# An antibody against a TrmB-domain protein, edit by edit

A glycine stands out in this site on the transcription regulator TrmB N-terminal domain-containing protein from Sulfolobaceae. Set in a loop and lacking a side chain, it lets all three heavy-chain CDRs of an antibody Fv approach the target's backbone.

Target sequence: MNYEINEKSFLLKRFLIVAYALSEADVDAFLRIVNSAEGKDVDSISSDLGISKSRASLILKKLSDAGLIEKQKSPVNKGGRPKFMYSVNKQELRSKLSRKALEVCQDLQGIVSSI

Starting antibody: VH: QVQLVQSGAEVKKPGASVKVSCKAFGYTFTDYTIHWVRQAPGQGLEWVGWIIADNGVTRYAQKFQGRVTMTRDTSISTAYMELSRLRSDDTAVYYCARAKTQITWDGFAYWGQGTMVTVSS VL: DIQMTQSPSSVSASVGDRVTIACQASQSIIVYLNWYQQRPGKAPQLLIYKASSLQSGVPSRFSGSGSGTDFTLTINSLQPEDFATYYCQQGYSPPGTFGGGTKLEIK

Backbone model:
Amino acid sequence: MNYEINEKSFLLKRFLIVAYALSEADVDAFLRIVNSAEGKDVDSISSDLGISKSRASLILKKLSDAGLIEKQKSPVNKGGRPKFMYSVNKQELRSKLSRKALEVCQDLQGIVSSI
Amino acid sequence: QVQLVQSGAEVKKPGASVKVSCKAFGYTFTDYTIHWVRQAPGQGLEWVGWIIADNGVTRYAQKFQGRVTMTRDTSISTAYMELSRLRSDDTAVYYCARAKTQITWDGFAYWGQGTMVTVSS
Amino acid sequence: DIQMTQSPSSVSASVGDRVTIACQASQSIIVYLNWYQQRPGKAPQLLIYKASSLQSGVPSRFSGSGSGTDFTLTINSLQPEDFATYYCQQGYSPPGTFGGGTKLEIK
Repeated sequence: MNYEINEKSFLLKRFLIVAYALSEADVDAFLRIVNSAEGKDVDSISSDLGISKSRASLILKKLSDAGLIEKQKSPVNKGGRPKFMYSVNKQELRSKLSRKALEVCQDLQGIVSSI
Repeated sequence: QVQLVQSGAEVKKPGASVKVSCKAFGYTFTDYTIHWVRQAPGQGLEWVGWIIADNGVTRYAQKFQGRVTMTRDTSISTAYMELSRLRSDDTAVYYCARAKTQITWDGFAYWGQGTMVTVSS
Repeated sequence: DIQMTQSPSSVSASVGDRVTIACQASQSIIVYLNWYQQRPGKAPQLLIYKASSLQSGVPSRFSGSGSGTDFTLTINSLQPEDFATYYCQQGYSPPGTFGGGTKLEIK
């Protein structure tokens, strides 16, 4: 099956939404983290998406709980709060998504067989 | 039935300030961000800044830092943009806009009617 | 800031023609590009979001394509109401900068 570049991007988004029960906002945050060399903190995601820090934090927790991003504590700034950085290891992410795609495919085949 | 209704046209002298209002209808005001975009006569669109209606957090284009203040009043679902130390090149139509979704850059699907601000001596 | 370059700045065409308008970003914006139509004296109207998704109520003769840095708006079979100015805007990283616009005029 041959896909246009835009069709491939939409297919990945739909897969993430279905496979991980994500919203559009969750996927938008995820893609910014994936395309970031050093990761993103909550303030950056809040700014990038134009949403409150509390909403950004909930999205980041959901992505972390789903195992799609990794949370790391940044070095403590003098006089400031510790910050968490969220990033991905692309090789580990690729492996995880490939396994999840196989799982979803097997589940769908079972559902279709029972029609 | 999402609707953004702006205050009327303003004529100002150089050095003055202007405050434009944008009243929101048909949705939960605090769930979205309000953007401000301007367009000088015969020119393109220029983003001025945004305000997150929930908590009042703002971001301004660098060009307007120090001259623009965006506020909101959640009790009347209204956003405001104030531009100070006006110059003749601030003459423009000023729009408020809201994105299609709660993600602020998902395309501005809803626009106010625009407020013409004329700065002349 | 991500710079958005539109081309051409103007184009003349006839009713029924096919027109393409290009937009180039100074760095990858993945698919986070929006297209707007602005008729004289009116506020802009969203046509396409996320590069290729049609906004509700927009005729199917409008289509968008591209990813990364290079994007295209295509209008098939121009109608009289399509003579307007078109803007792209990136929605990937603040500030959400607009292209310079493309004026589509009657030939």

All structures and outcomes here are computed, and none has been confirmed by experiment. Antibody residues carry H: or L: for the heavy or light chain and are numbered sequentially along each; target residues have no prefix.

At the start, the heavy chain surrounds that glycine, Gly50, while the light chain meets Glu24, Asp28, Arg32 and Asn35 on a helical face. Each design is compared with the parent sequence, the best one so far.

## Design 1: L:V31Y

With L:V31Y, predicted binding is much stronger. In CDR-L1, L:Val31 only grazes Asn6 and Ser9, whereas tyrosine lies against Ser9, Phe10 and Leu31. Its neighbour L:Tyr32 gains contact with Leu31 and a hydrogen bond to Arg32, although L:Ile30 leaves Asn35. The large ring probably fills space that valine cannot reach. The edit joins the parent sequence.

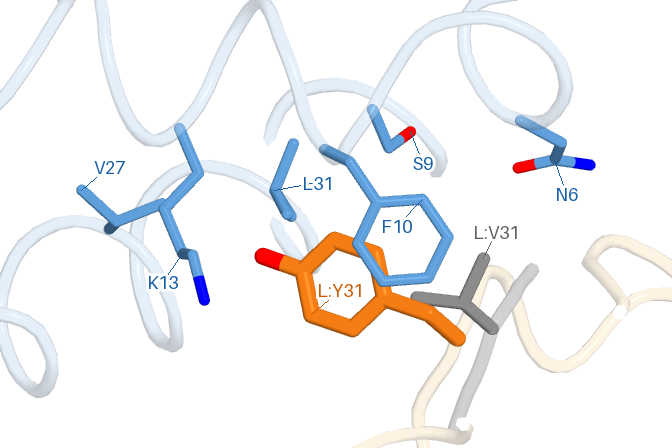
L:V31Y, with the old side chain in gray, the new one in orange, and target residues including Ser9, Phe10 and Leu31 in blue. In every panel, a dashed line is a polar contact in that particular model; a bond that most other predictions lack is treated as absent in the text.

## Design 2: H:W105F

H:W105F is predicted to be tolerated, with little change either way. H:Trp105 in CDR-H3 donates a hydrogen bond to the Asp48 backbone. Phenylalanine has no side-chain donor and scarcely meets Asp48, while L:Ile30 returns to Asn35. The bond seems either dispensable or compensated. The parent sequence stays as it is.

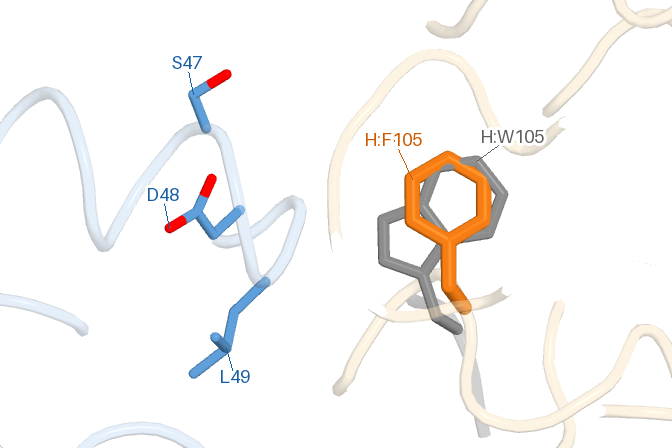
H:W105F beside Ser47, Asp48 and Leu49.

## Design 3: H:I103L and H:T104I

Computed binding goes down sharply with H:I103L and H:T104I. In CDR-H3, H:Ile103 rests on Ala25 and Leu49, but leucine keeps only Ala25. H:Thr104 contacts Leu49 and Gly50 and forms a backbone-to-backbone hydrogen bond with Leu49; isoleucine keeps only the Gly50 contact.

The bonds from H:Thr33 to Gly50 and H:Gln102 to Arg55 also disappear, and new light-chain contacts with Asn35 do not make up the loss. Altered side-chain shapes may unseat the loop, though neither edit is isolated. Both are dropped.

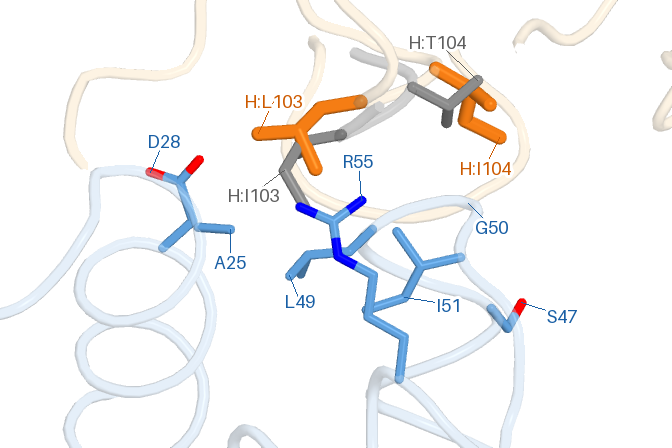
H:I103L and H:T104I near Ala25, Leu49, Gly50 and Arg55.

## Design 4: H:I52M and L:K50H

Together, H:I52M and L:K50H leave predicted binding about the same. In CDR-H2, methionine keeps the contacts of H:Ile52 with Gly50 and Ile51 and extends to Ser52. In CDR-L2, histidine trades the salt bridges of L:Lys50 with Glu24 and Asp28 for contact with Phe10. H:Thr104 also loses its packing against Leu49, and H:Trp105 its bond to Asp48. Gains and losses may cancel, and the parent sequence is retained.

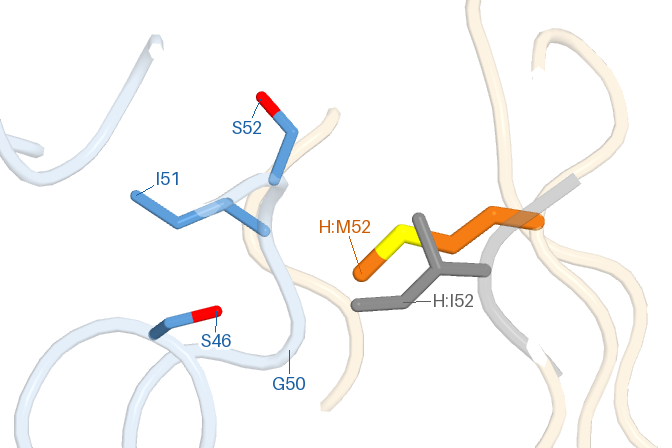
H:I52M next to Gly50, Ile51 and Ser52.

## Design 5: H:R59W and L:Y31H

The design carrying H:R59W and L:Y31H is far less likely to bind, by the model. In the parent sequence, H:Arg59 of CDR-H2 hydrogen-bonds to Ser47, and L:Tyr31 covers Ser9, Phe10 and Leu31. One edit replaces a flexible, charged side chain with a bulky ring, and the other brings a smaller, more polar ring. The antibody cannot be placed reliably, so no new contacts explain the result. Neither edit is kept.

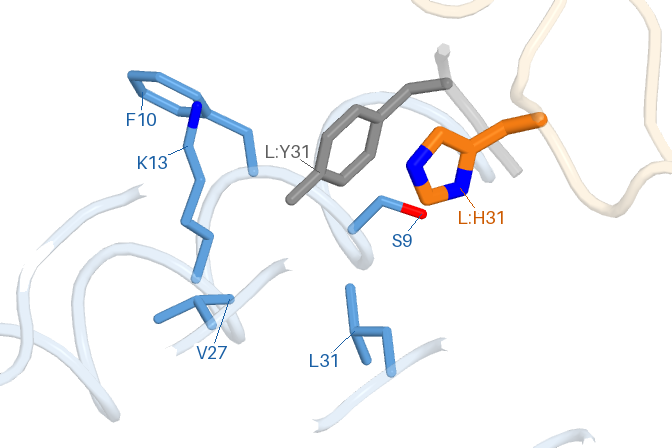
L:Y31H with Ser9, Phe10 and Leu31.

## Design 6: H:Q102K and H:T104I

H:Q102K with H:T104I is predicted to be severely damaging. H:Gln102 in CDR-H3 hydrogen-bonds to Arg55 in the parent sequence, so lysine could bring like charges together. H:Thr104, which holds Leu49 and Gly50, is replaced as in design 3. Either edit could be responsible, and the modelled complex is too uncertain to show new contacts. Both are discarded.

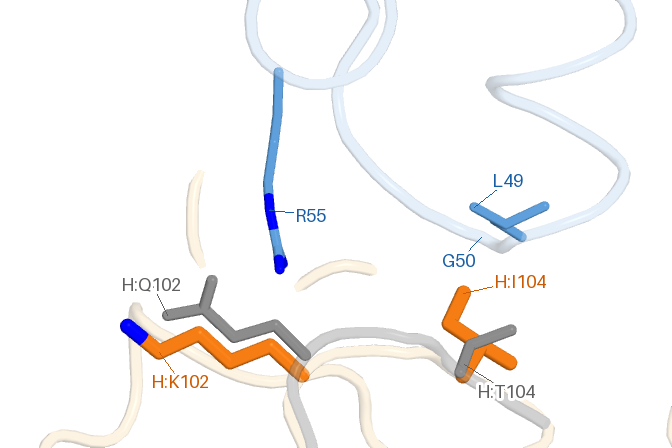
H:Q102K and H:T104I with Leu49, Gly50 and Arg55.

## Design 7: L:Y31I

Predicted binding is much weaker with L:Y31I. Isoleucine leans on Lys13 in place of tyrosine's partners Ser9, Phe10 and Leu31, and L:Tyr32 loses its bond to Arg32. Hydrophobicity alone appears insufficient: like valine, this branched side chain lacks the ring's reach and flat face. Tyrosine stays.

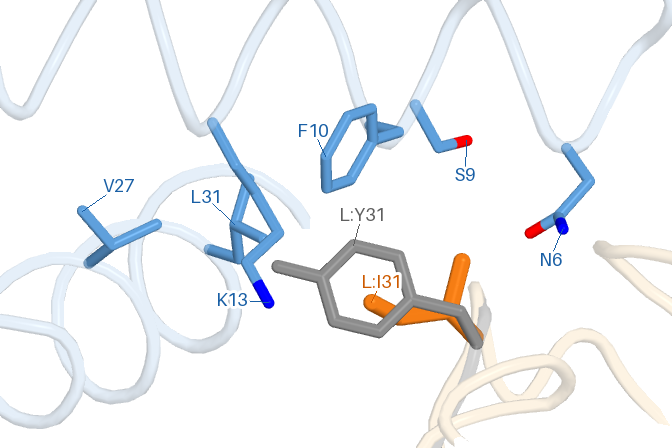
L:Y31I among Ser9, Phe10, Lys13 and Leu31.

## Design 8: L:Y31G

L:Y31G sends computed binding steeply down. Glycine gives up all of the ring's packing for a faint contact with Glu7, and L:Tyr32 separates from Leu31. As in design 7, L:Ile30 regains Asn35 without rescuing the design. Flexibility seems no substitute for covering this surface, and the edit is rejected.

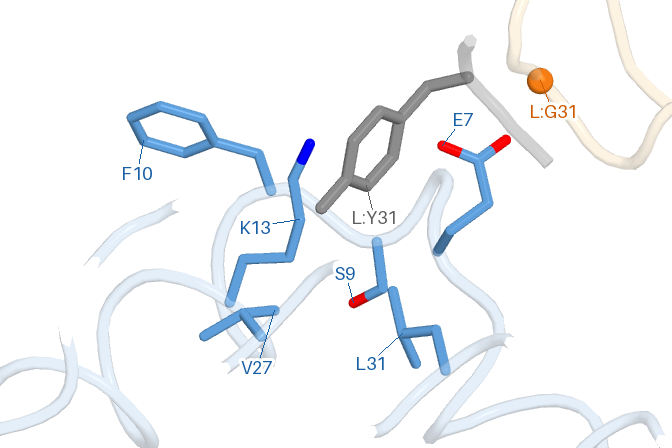
L:Y31G near Glu7, Ser9, Phe10 and Leu31.

## Design 9: H:W105F and L:P94T

Pairing H:W105F with L:P94T is predicted to be advantageous. In CDR-L3, L:Pro94 simply rests against Asp48. Threonine, which has a hydroxyl and the backbone NH that proline lacks, hydrogen-bonds to the Ser47 backbone and, through its own backbone, to Asp48. H:Phe105 again forfeits tryptophan's bond to Asp48.

Elsewhere, L:Ile30 and L:Tyr92 engage Asn35, while H:Thr33 loses its bond to Gly50 and H:Gln102 its packing against Arg55. Because H:W105F alone is neutral, threonine probably supplies the gain, though the edits may cooperate. Both enter the parent sequence.

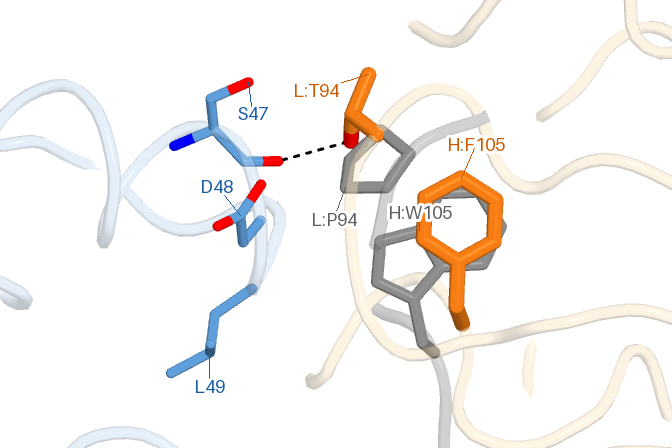
L:P94T and H:W105F around Ser47, Asp48 and Leu49.

## Design 10: L:Y92F

After L:Y92F, predicted binding is weaker. This CDR-L3 ring still lies against Arg32 and Asn35, and the backbone bond to Arg32 survives, but without the hydroxyl the bond to Asn35 is gone. L:Thr94 also loses its bond to Asp48, while H:Thr33 recovers Gly50. The hydroxyl may help position the loop, and tyrosine is retained.

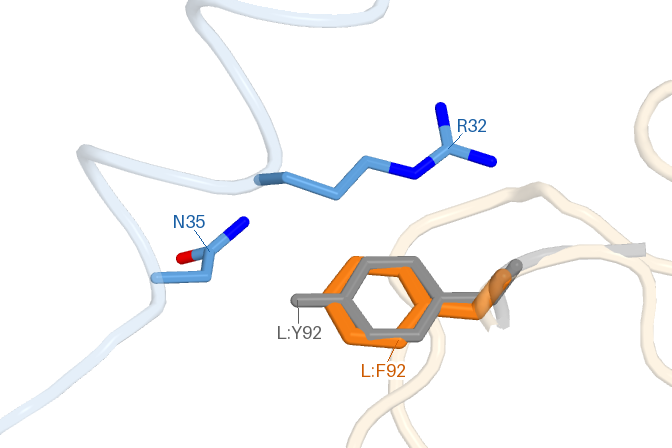
L:Y92F beside Arg32 and Asn35.

## Design 11: H:I52M and L:S28N

Computed binding goes up with H:I52M and L:S28N. Methionine again adds Ser52 to the contacts with Gly50 and Ile51. In CDR-L1, L:Ser28 hardly reaches Asn35, whereas the longer asparagine nestles against it and forms hydrogen bonds through both side chain and backbone. Extra reach may help at either position, so the credit cannot be divided. Both edits are carried forward.

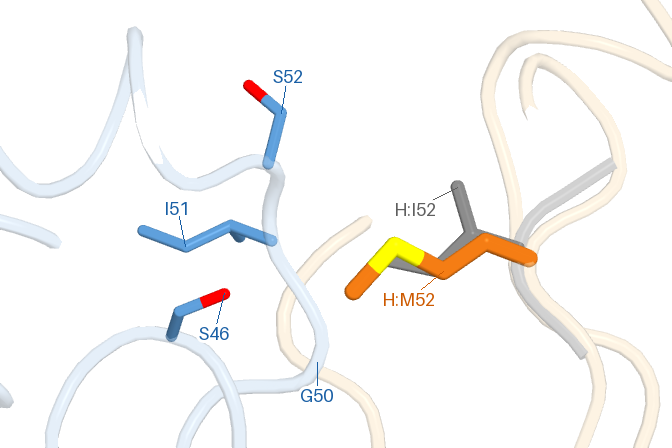
H:I52M alongside Ser46, Gly50, Ile51 and Ser52.

## Design 12: H:M52V and L:Y31H

H:M52V and L:Y31H make the antibody much less likely to bind, by the model. Valine only brushes Gly50, where methionine spans Gly50 to Ser52. Histidine contacts and hydrogen-bonds to Ser9 but lacks tyrosine's contact with Leu31. L:Ser93 and L:Thr94 also lose their hold on Asp48. Lost packing plausibly outweighs the new bond, and neither edit is adopted.

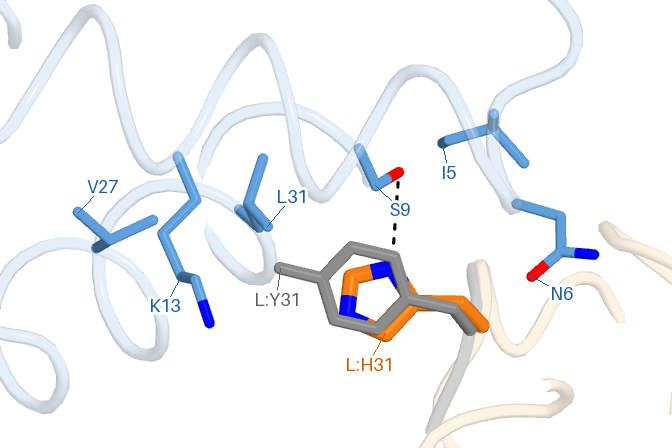
L:Y31H near Ser9, Lys13 and Leu31.

## Design 13: H:F105Y and L:N28T

The combination of H:F105Y and L:N28T is predicted to be damaging. H:Tyr105 remains as marginal to Asp48 as phenylalanine. The shorter L:Thr28 surrenders asparagine's bonds and packing at Asn35, and H:Trp50 comes away from Gly50. The contacts point toward L:N28T, although it is not tried alone. The parent sequence is unchanged.

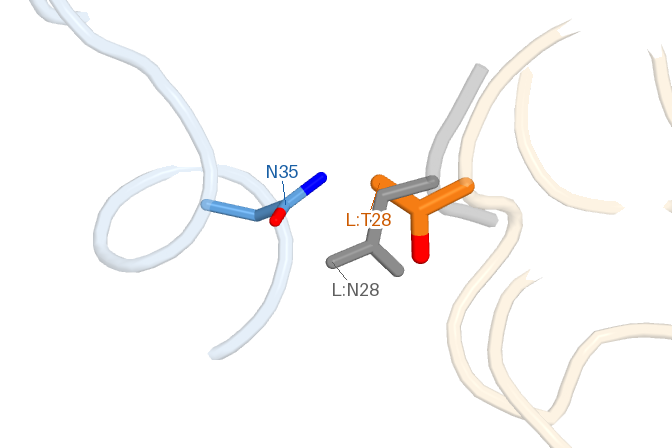
L:N28T facing Asn35.

## Design 14: L:Y31N and L:T94N

With L:Y31N and L:T94N, computed binding goes down. L:Asn31 merely skims Ser9, where tyrosine covers Ser9 and Leu31. L:Asn94 keeps the backbone bond to Asp48 but lacks threonine's bond to Ser47, and L:Lys50 loses its salt bridge to Glu24. Either edit may contribute, and neither is kept. The contacts do not explain why the decline is milder than in other designs that replace L:Tyr31.

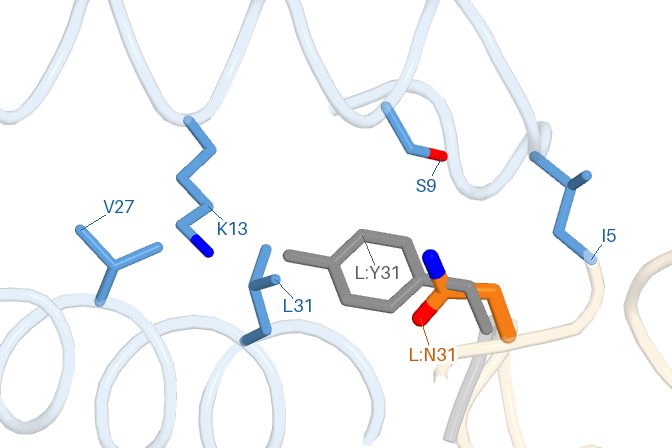
L:Y31N with Ser9, Val27 and Leu31.

## What the target wants from a binder

Design 11 is the best overall, with much stronger predicted binding than the start and a confidently modelled interface. It carries H:I52M, H:W105F, L:S28N, L:V31Y and L:P94T.

Final antibody: VH: QVQLVQSGAEVKKPGASVKVSCKAFGYTFTDYTIHWVRQAPGQGLEWVGWIMADNGVTRYAQKFQGRVTMTRDTSISTAYMELSRLRSDDTAVYYCARAKTQITFDGFAYWGQGTMVTVSS VL: DIQMTQSPSSVSASVGDRVTIACQASQNIIYYLNWYQQRPGKAPQLLIYKASSLQSGVPSRFSGSGSGTDFTLTINSLQPEDFATYYCQQGYSTPGTFGGGTKLEIK

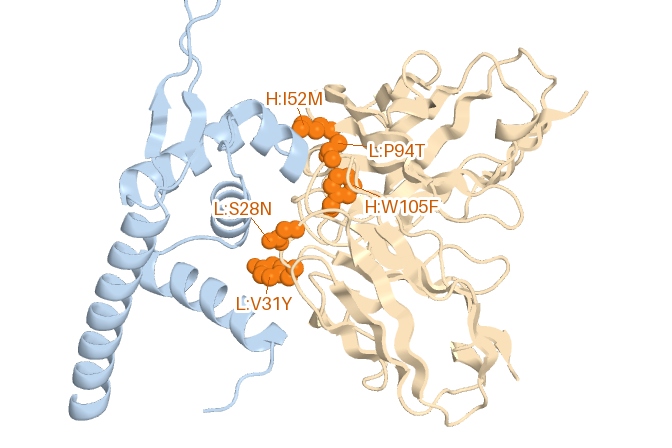
The whole final complex, with the target in pale blue, the antibody in pale orange, and side chains that differ from the start as orange spheres.

The predictions most clearly favor a large aromatic side chain, L:Tyr31, over Ser9 and Leu31. They also favor well-placed hydroxyls: L:Tyr92 at Asn35 and probably L:Thr94 at Ser47. The amide of L:Asn28 at Asn35 and the long, flexible H:Met52 across Gly50 to Ser52 are supported only by paired edits.

The best design preserves H:Gln102, H:Ile103 and H:Thr104 against Arg55, Ala25 and the Leu49–Gly50 segment, along with H:Arg59 at Ser47 and L:Tyr32 at Asp28 and Arg32. Either H:Trp105 or H:Phe105 is tolerated.

The predictions argue against smaller residues in place of L:Tyr31 and against removing the hydroxyl of L:Tyr92. Less conclusively, they discourage shortening L:Asn28 or H:Met52, or reshaping CDR-H3 around H:Thr104.